# Reading a nanobody interface on a ParB/Sulfiredoxin domain

The target is a ParB/Sulfiredoxin domain-containing protein from Chitinophagaceae, possibly just one domain of it, and the binder is a nanobody. Every structure and binding outcome here comes from computation, not measurement.

Target: MLKIISKENLATFIVENEIALIPTHAKLSLPIINRMYRKMSAGIRFPAIKVEGRLICDGHHRYLASLLAKFPLERIPGMITSATSGVQWTSVCFEETDWDTSEEINFLNAQDAEYNNIDIAELAVLLQ

Starting nanobody: EVQLVESGGGLVQPGGSLRLSCAASGRTSNVLYMGWYRQAPGKGRELVAGISSEDDNTGYADSVKGRFTISRDNAKNTLYLQMNSLRPEDTAVYYCAFRIGVYTPSGFTIEIYWGQGTLVTVSS

The two are predicted to dock like this:
């Protein structure tokens, strides 16, 4: 189990593993993947991802985090549009930039705590 | 099915020490996180210390940092809580809990297993 997900170890993981689902986004945020990975490693549950065929419609960050944490997520049917197309995982750009602000991170932590029926103080201990 | 049994509680004077143990038996594969909770009379249950199964990373509530130390012995499936510099406000029933990943036909879920609790009383 990795302590932190880097571009390097994620790229290695992608090359060495046969990833079943196909991304529909060309860019993902590495800090978001890391936050979800740490939460899953501590046993925090996340909602199902949305899938159509083999295409990920929603939940790219948590899907990758779930593979790394060995924490399978539920799948429910998603919808694709005429603009939706698959890309190769090897062509996805994993950005170092955090797409979430501090305020958004606090909001998401509150949502995750509510989804898991724990209070925010408990989540804070779990994530240390 | 996992069964957790706490021990080590008792009456101690302020400033004293106690060591709690939590013995786990049954299906202990895929434990993700282990923690000590406490519940004082008239208060909610609080997570005071926890340890991650994969890397032994630990976390503590602010009220116990520097005084309590969580540890485990993987060979014995036992979780420990060393409590030093005890204060009257530490008086509570202490519970251990394991968060376990479970594969079911409907998917993967997290189950939390609780012990019966052990009473710690800090009083002169």

Numbering runs sequentially along each chain, without an antibody scheme. The nanobody's CDR1 and CDR3 cover the target's loops around Gly43 and Phe71, with CDR1 also reaching helical Ala42 and Leu126. CDR2 meets the target's Met1, Lys3 and Gln128, while framework residues lie against the helix carrying its Glu122. The starting design is the first lead.

## Mutant 1

With serine in place of Tyr33 in CDR1, predicted affinity decreases sharply. The tyrosine rests on the target's Ala42 and Leu126, and the mutant has no reliable pose. Serine is probably too small to cover this nonpolar patch.

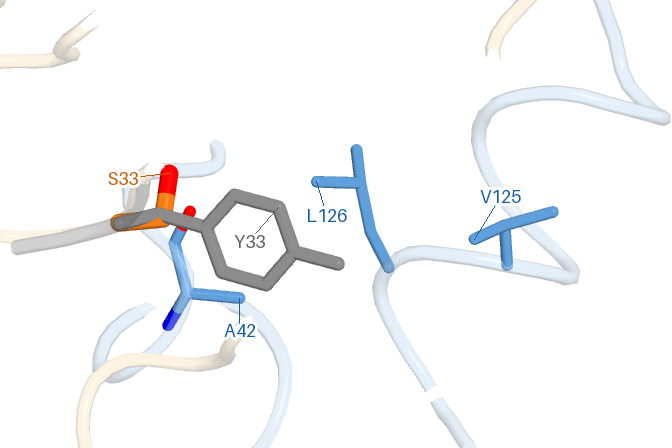
Serine in place of Tyr33, overlaid on the earlier pose, with the old side chain gray, the new one orange and target Ala42, Val125 and Leu126 blue. Here and below, any dashes link polar atoms that lie close in one sampled model; some don't hold up in repeat predictions, and the text doesn't count them.

## Mutant 2

Phenylalanine in place of Tyr103 in CDR3 has a strongly negative predicted effect. The tyrosine lies against the target's Pro72, but the mutant cannot be placed confidently. Only a hydroxyl is removed, and the contacts don't explain the cost.

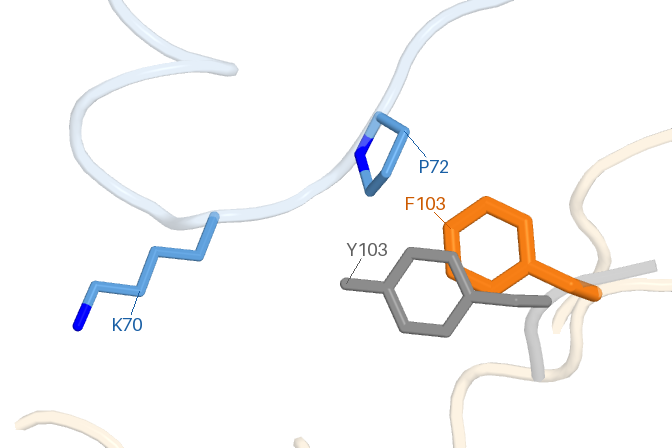
Phenylalanine in place of Tyr103, near target Lys70 and Pro72.

## Mutant 3

Predicted affinity decreases steeply with tyrosine in place of Thr109 in CDR3. Threonine only grazes the target's Arg45, and no dependable pose emerges for the mutant. The bulky ring may disturb the loop.

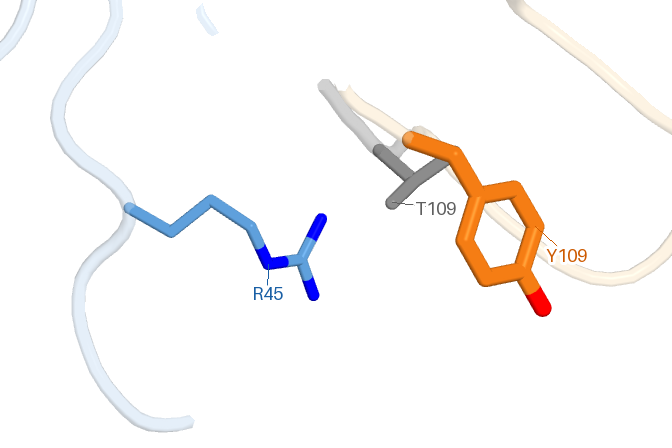
Tyrosine in place of Thr109, near target Arg45.

## Mutant 4

Serine in place of Thr58 in CDR2 leaves predicted affinity essentially unchanged. Both residues just brush the target's Gln128. The binder's Asn57 loses its hydrogen bond to the Gln128 backbone, apparently at little cost.

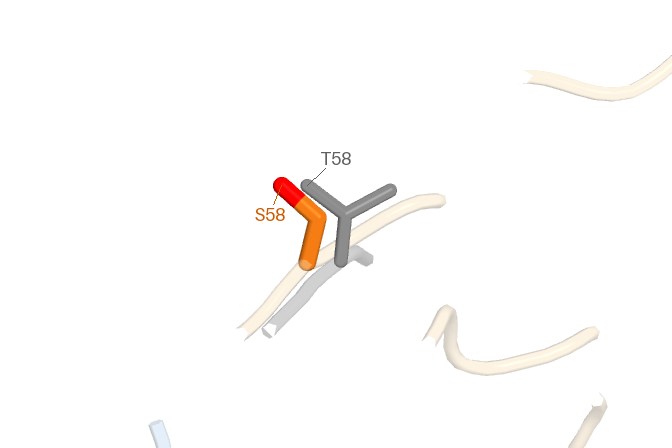
Serine in place of Thr58, with no target residue close enough to draw.

## Mutant 5

This mutant has glutamate in place of Asp55 in CDR2 and leucine in place of Arg99 in CDR3. The predicted effect is strongly negative, with no trustworthy pose. In the lead, Asp55 touches the target's Lys3 and Arg99 hydrogen-bonds to the target's Gly43 backbone. Leucine's side chain cannot donate that bond, but neither mutation is isolated.

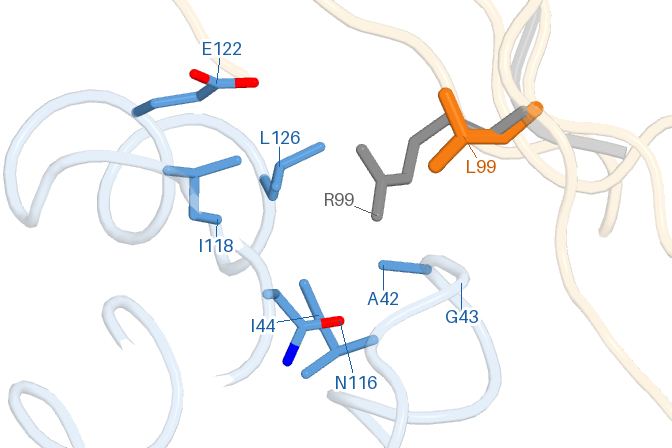
Leucine in place of Arg99, overlaid on the earlier pose near target Gly43, Ile118 and Glu122.

## Mutant 6

With alanine in place of Asp55, the predicted effect is neutral. Contact with the target's Lys3 disappears, as does the binder's Asn57 hydrogen bond. Although aspartate beside lysine looks attractive, the pairing seems to contribute little.

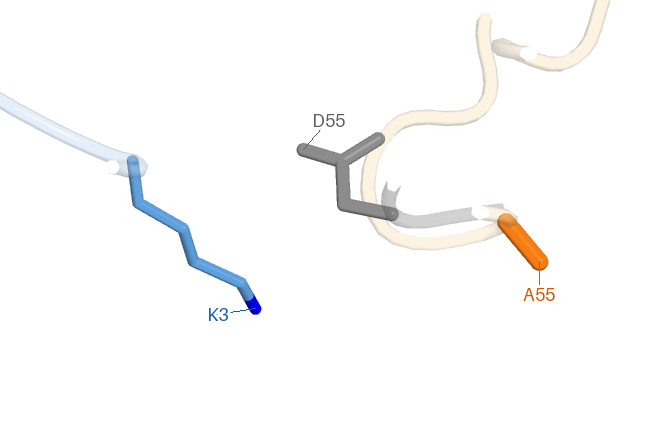
Alanine in place of Asp55, near target Lys3.

## Mutant 7

Valine in place of Glu54 in CDR2 increases predicted affinity. Both side chains touch the target's Met1, and an uncharged one plausibly suits methionine better. The gain comes despite losing the binder's Asn57 hydrogen bond, and this becomes the current lead.

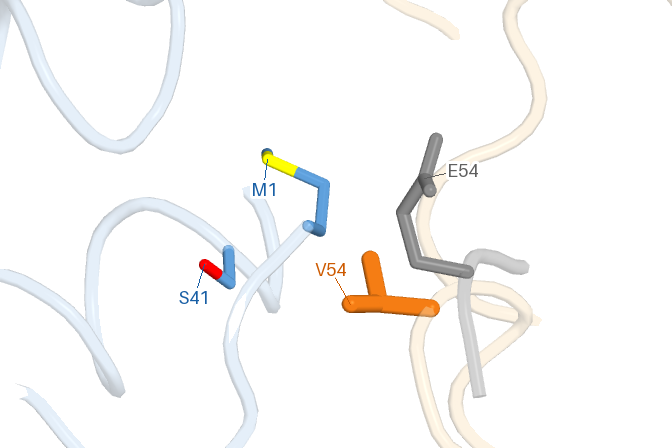
Valine in place of Glu54, near target Met1 and Ser41.

## Mutant 8

Tyrosine in place of Asp55, together with histidine in place of Ser106 in CDR3, greatly decreases predicted affinity. Tyr55 forms a backbone hydrogen bond with the target's Lys3 and spreads onto the target's Tyr37, Arg38 and Ser41. His106 loses serine's faint contact with the target's Glu74. Either mutation could be responsible, and added contacts clearly don't guarantee a gain.

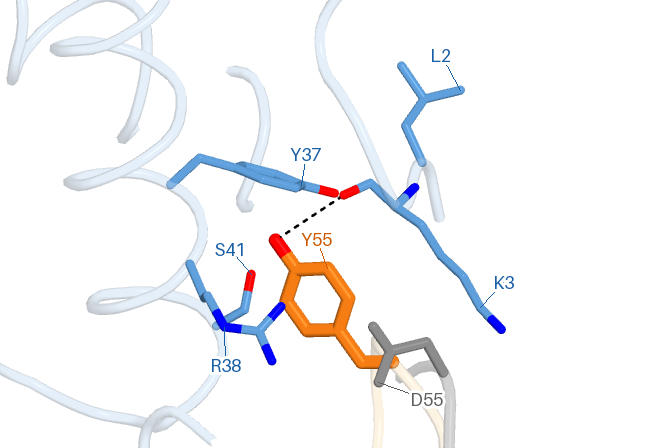
Tyrosine in place of Asp55, near target Lys3, Tyr37, Arg38 and Ser41.

## Mutant 9

The predicted effect of leucine in place of Ile110 in CDR3 is strongly negative. Both isomers contact the target's Gly43, Arg45 and Phe71, but the binder's Arg99 loses its hydrogen bond to Gly43. Isoleucine's branching near the backbone may hold the loop in a better shape.

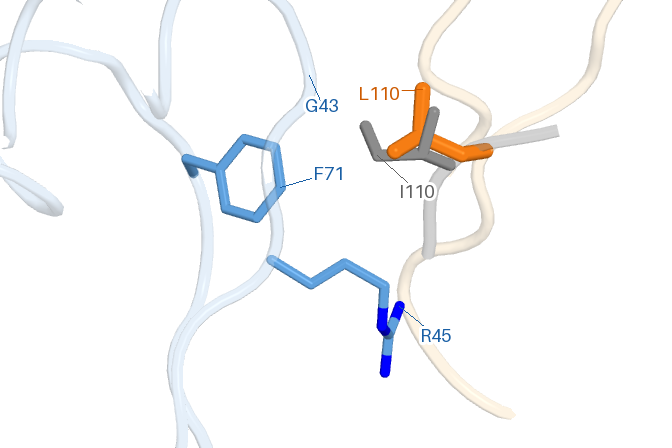
Leucine in place of Ile110, near target Gly43, Arg45 and Phe71.

## Mutant 10

Predicted affinity holds steady with isoleucine in place of Val54 and alanine in place of Ser106. Ile54 touches the target's Ser41 as well as Met1, and Ala106 skims the target's Glu74 as serine does. The binder's Tyr103 gains a hydrogen bond to the target's Lys70 backbone. With no net benefit, the current lead stays.

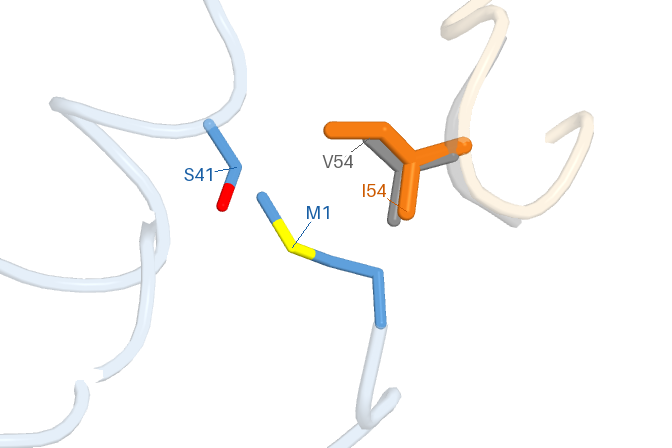
Isoleucine in place of Val54, near target Met1 and Ser41.

## Mutant 11

Leucine in place of Tyr33 decreases predicted affinity by a wide margin. It keeps contact with the target's Leu126 but loses Ala42, and the return of the binder's Asn57 hydrogen bond doesn't compensate. Taken with serine, this suggests the site needs the ring's reach as well as nonpolar character.

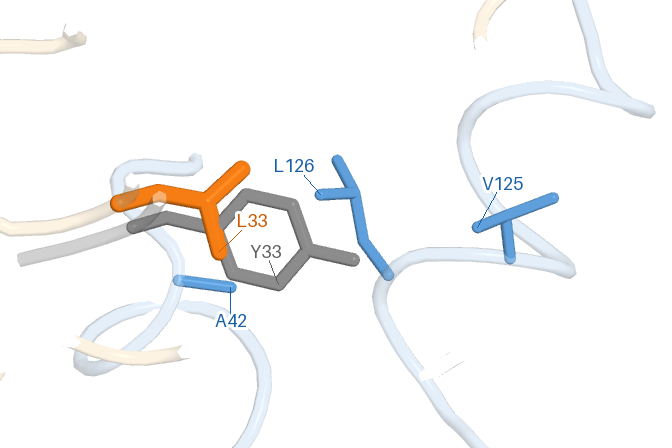
Leucine in place of Tyr33, near target Ala42, Val125 and Leu126.

## Mutant 12

With tyrosine in place of Leu32 in CDR1, the predicted effect is positive. In the current lead, leucine only skims the target's Met40, Ser41 and Gly43. Tyrosine settles against the target's Gly43 and Phe71 and hydrogen-bonds to the Lys70 backbone. A ring with a polar tip seems well suited to bridging these loops, and the mutation is carried forward.

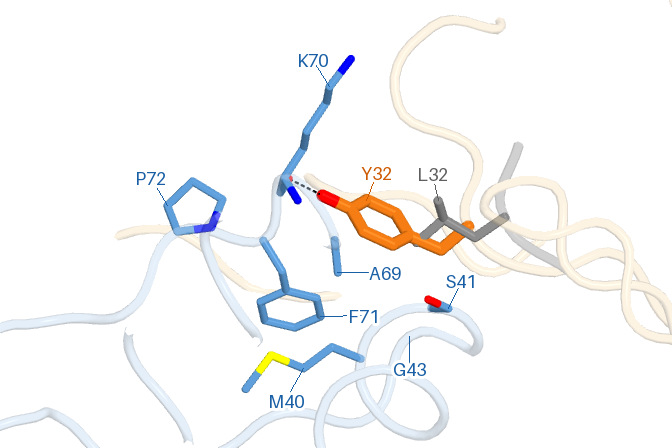
Tyrosine in place of Leu32, near target Gly43, Lys70 and Phe71.

## Mutant 13

Isoleucine in place of Ser52 and alanine in place of Val54, both in CDR2, together increase predicted affinity. Serine hardly reaches the target's Ser41, whereas isoleucine sits against both Ser41 and Ala42. Ala54 keeps the target's Met1 but gives up the Ser41 contact valine makes in this lead, and the binder's Asn57 hydrogen bond returns. The smaller residue may make room for the larger, though the credit can't be divided. Both enter the current lead.

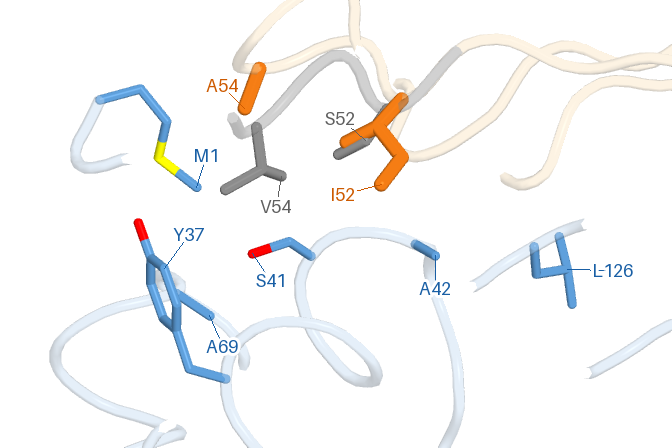
Isoleucine in place of Ser52 and alanine in place of Val54, near target Met1, Ser41 and Ala42.

## Mutant 14

Threonine in place of Asp55 makes no appreciable difference to predicted affinity. It still touches the target's Lys3, though aspartate's backbone hydrogen bond to that residue goes, along with the binder's Asn57 bond. As with alanine, the charge appears dispensable. The current lead keeps aspartate.

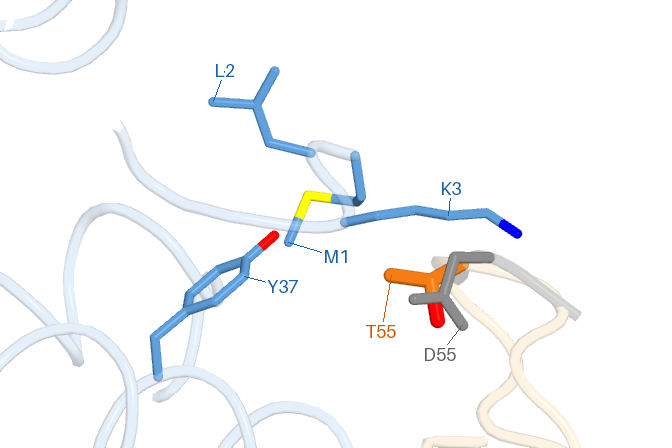
Threonine in place of Asp55, near target Met1, Leu2, Lys3 and Tyr37.

## Mutant 15

With glutamate in place of Tyr32 and leucine in place of Asn57, predicted affinity decreases drastically. No reliable pose remains to show the lead's contacts from these positions to the target's Gly43, Lys70, Phe71 and Gln128. Since the Asn57 bond comes and goes cheaply, trading the ring for a charge is the likelier cause, but that is unproven.

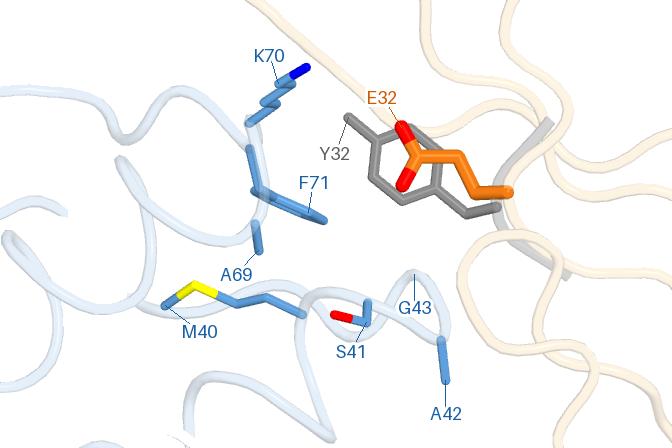
Glutamate in place of Tyr32, overlaid on the earlier pose near target Gly43, Lys70 and Phe71.

## Mutant 16

Valine in place of Phe108 in CDR3 has a negative predicted effect. It still touches the target's Phe71 and Pro72, while the backbone hydrogen bond shifts from the target's Glu74 to Pro72. Valine probably covers those two rings less fully than phenylalanine.

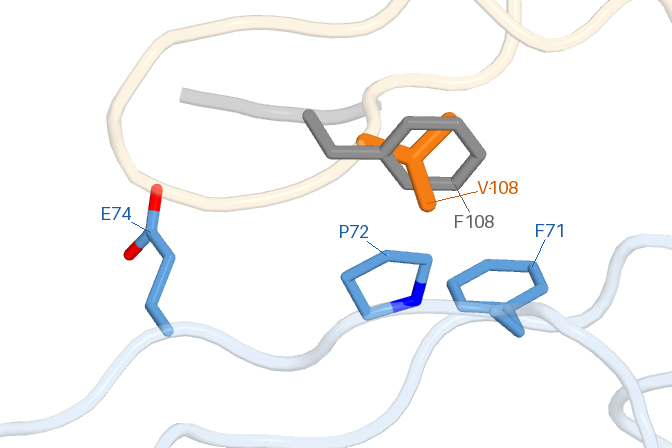
Valine in place of Phe108, near target Phe71, Pro72 and Glu74.

## Mutant 17

Predicted affinity decreases heavily with lysine in place of Tyr32. Lysine keeps the target's Gly43 and hydrogen-bonds to the backbone of its Ala69 and Lys70, but loses Phe71. The binder's Phe108 also loses its bond to the target's Glu74. Hydrogen bonds apparently cannot replace aromatic packing here.

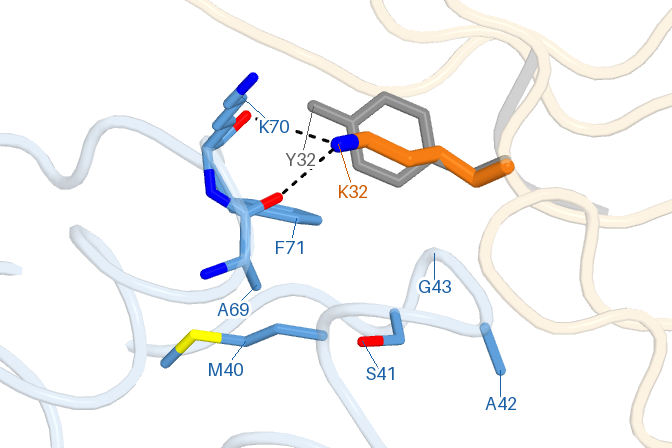
Lysine in place of Tyr32, near target Gly43, Ala69, Lys70 and Phe71.

## What this target wants

The best design is mutant 13, carrying Tyr32, Ile52 and Ala54. Its modelled interface is confident, and its predicted affinity is far above the start's.

Final nanobody: EVQLVESGGGLVQPGGSLRLSCAASGRTSNVYYMGWYRQAPGKGRELVAGIISADDNTGYADSVKGRFTISRDNAKNTLYLQMNSLRPEDTAVYYCAFRIGVYTPSGFTIEIYWGQGTLVTVSS

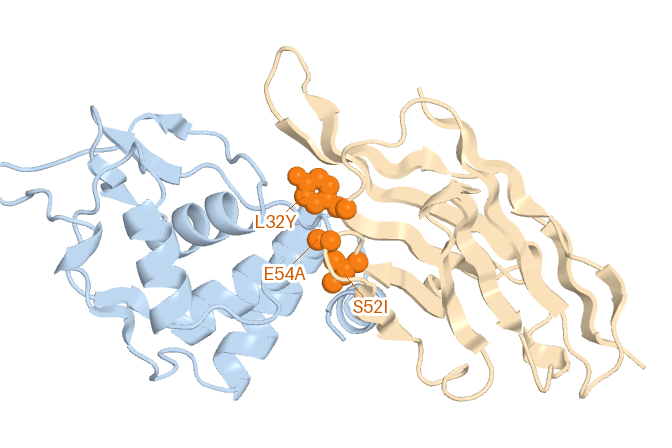
The final complex, with the target pale blue, the binder pale orange and side chains that differ from the start as orange spheres.

The predictions favor aromatic and branched side chains over the target's Ala42–Gly43 and Phe71–Pro72 surfaces. On the binder, that means tyrosine at 32, 33 and 103, phenylalanine at 108 and isoleucine at 110. In CDR2, they favor an uncharged residue at 54 beside the target's Met1, ideally alanine paired with Ile52.

The binder's Arg99 ends up in a salt bridge with the target's Glu122. Framework Tyr37 and Leu47 meet the same target helix, and Tyr60 bonds to the target's Gln128, though these three are untested. Binder position 55 tolerates alanine or threonine, and 58 tolerates serine.

The predictions argue against lysine at 32, smaller side chains at 33 or 108, and tyrosine at 109. Even conservative swaps at 103 and 110 carry a large predicted cost.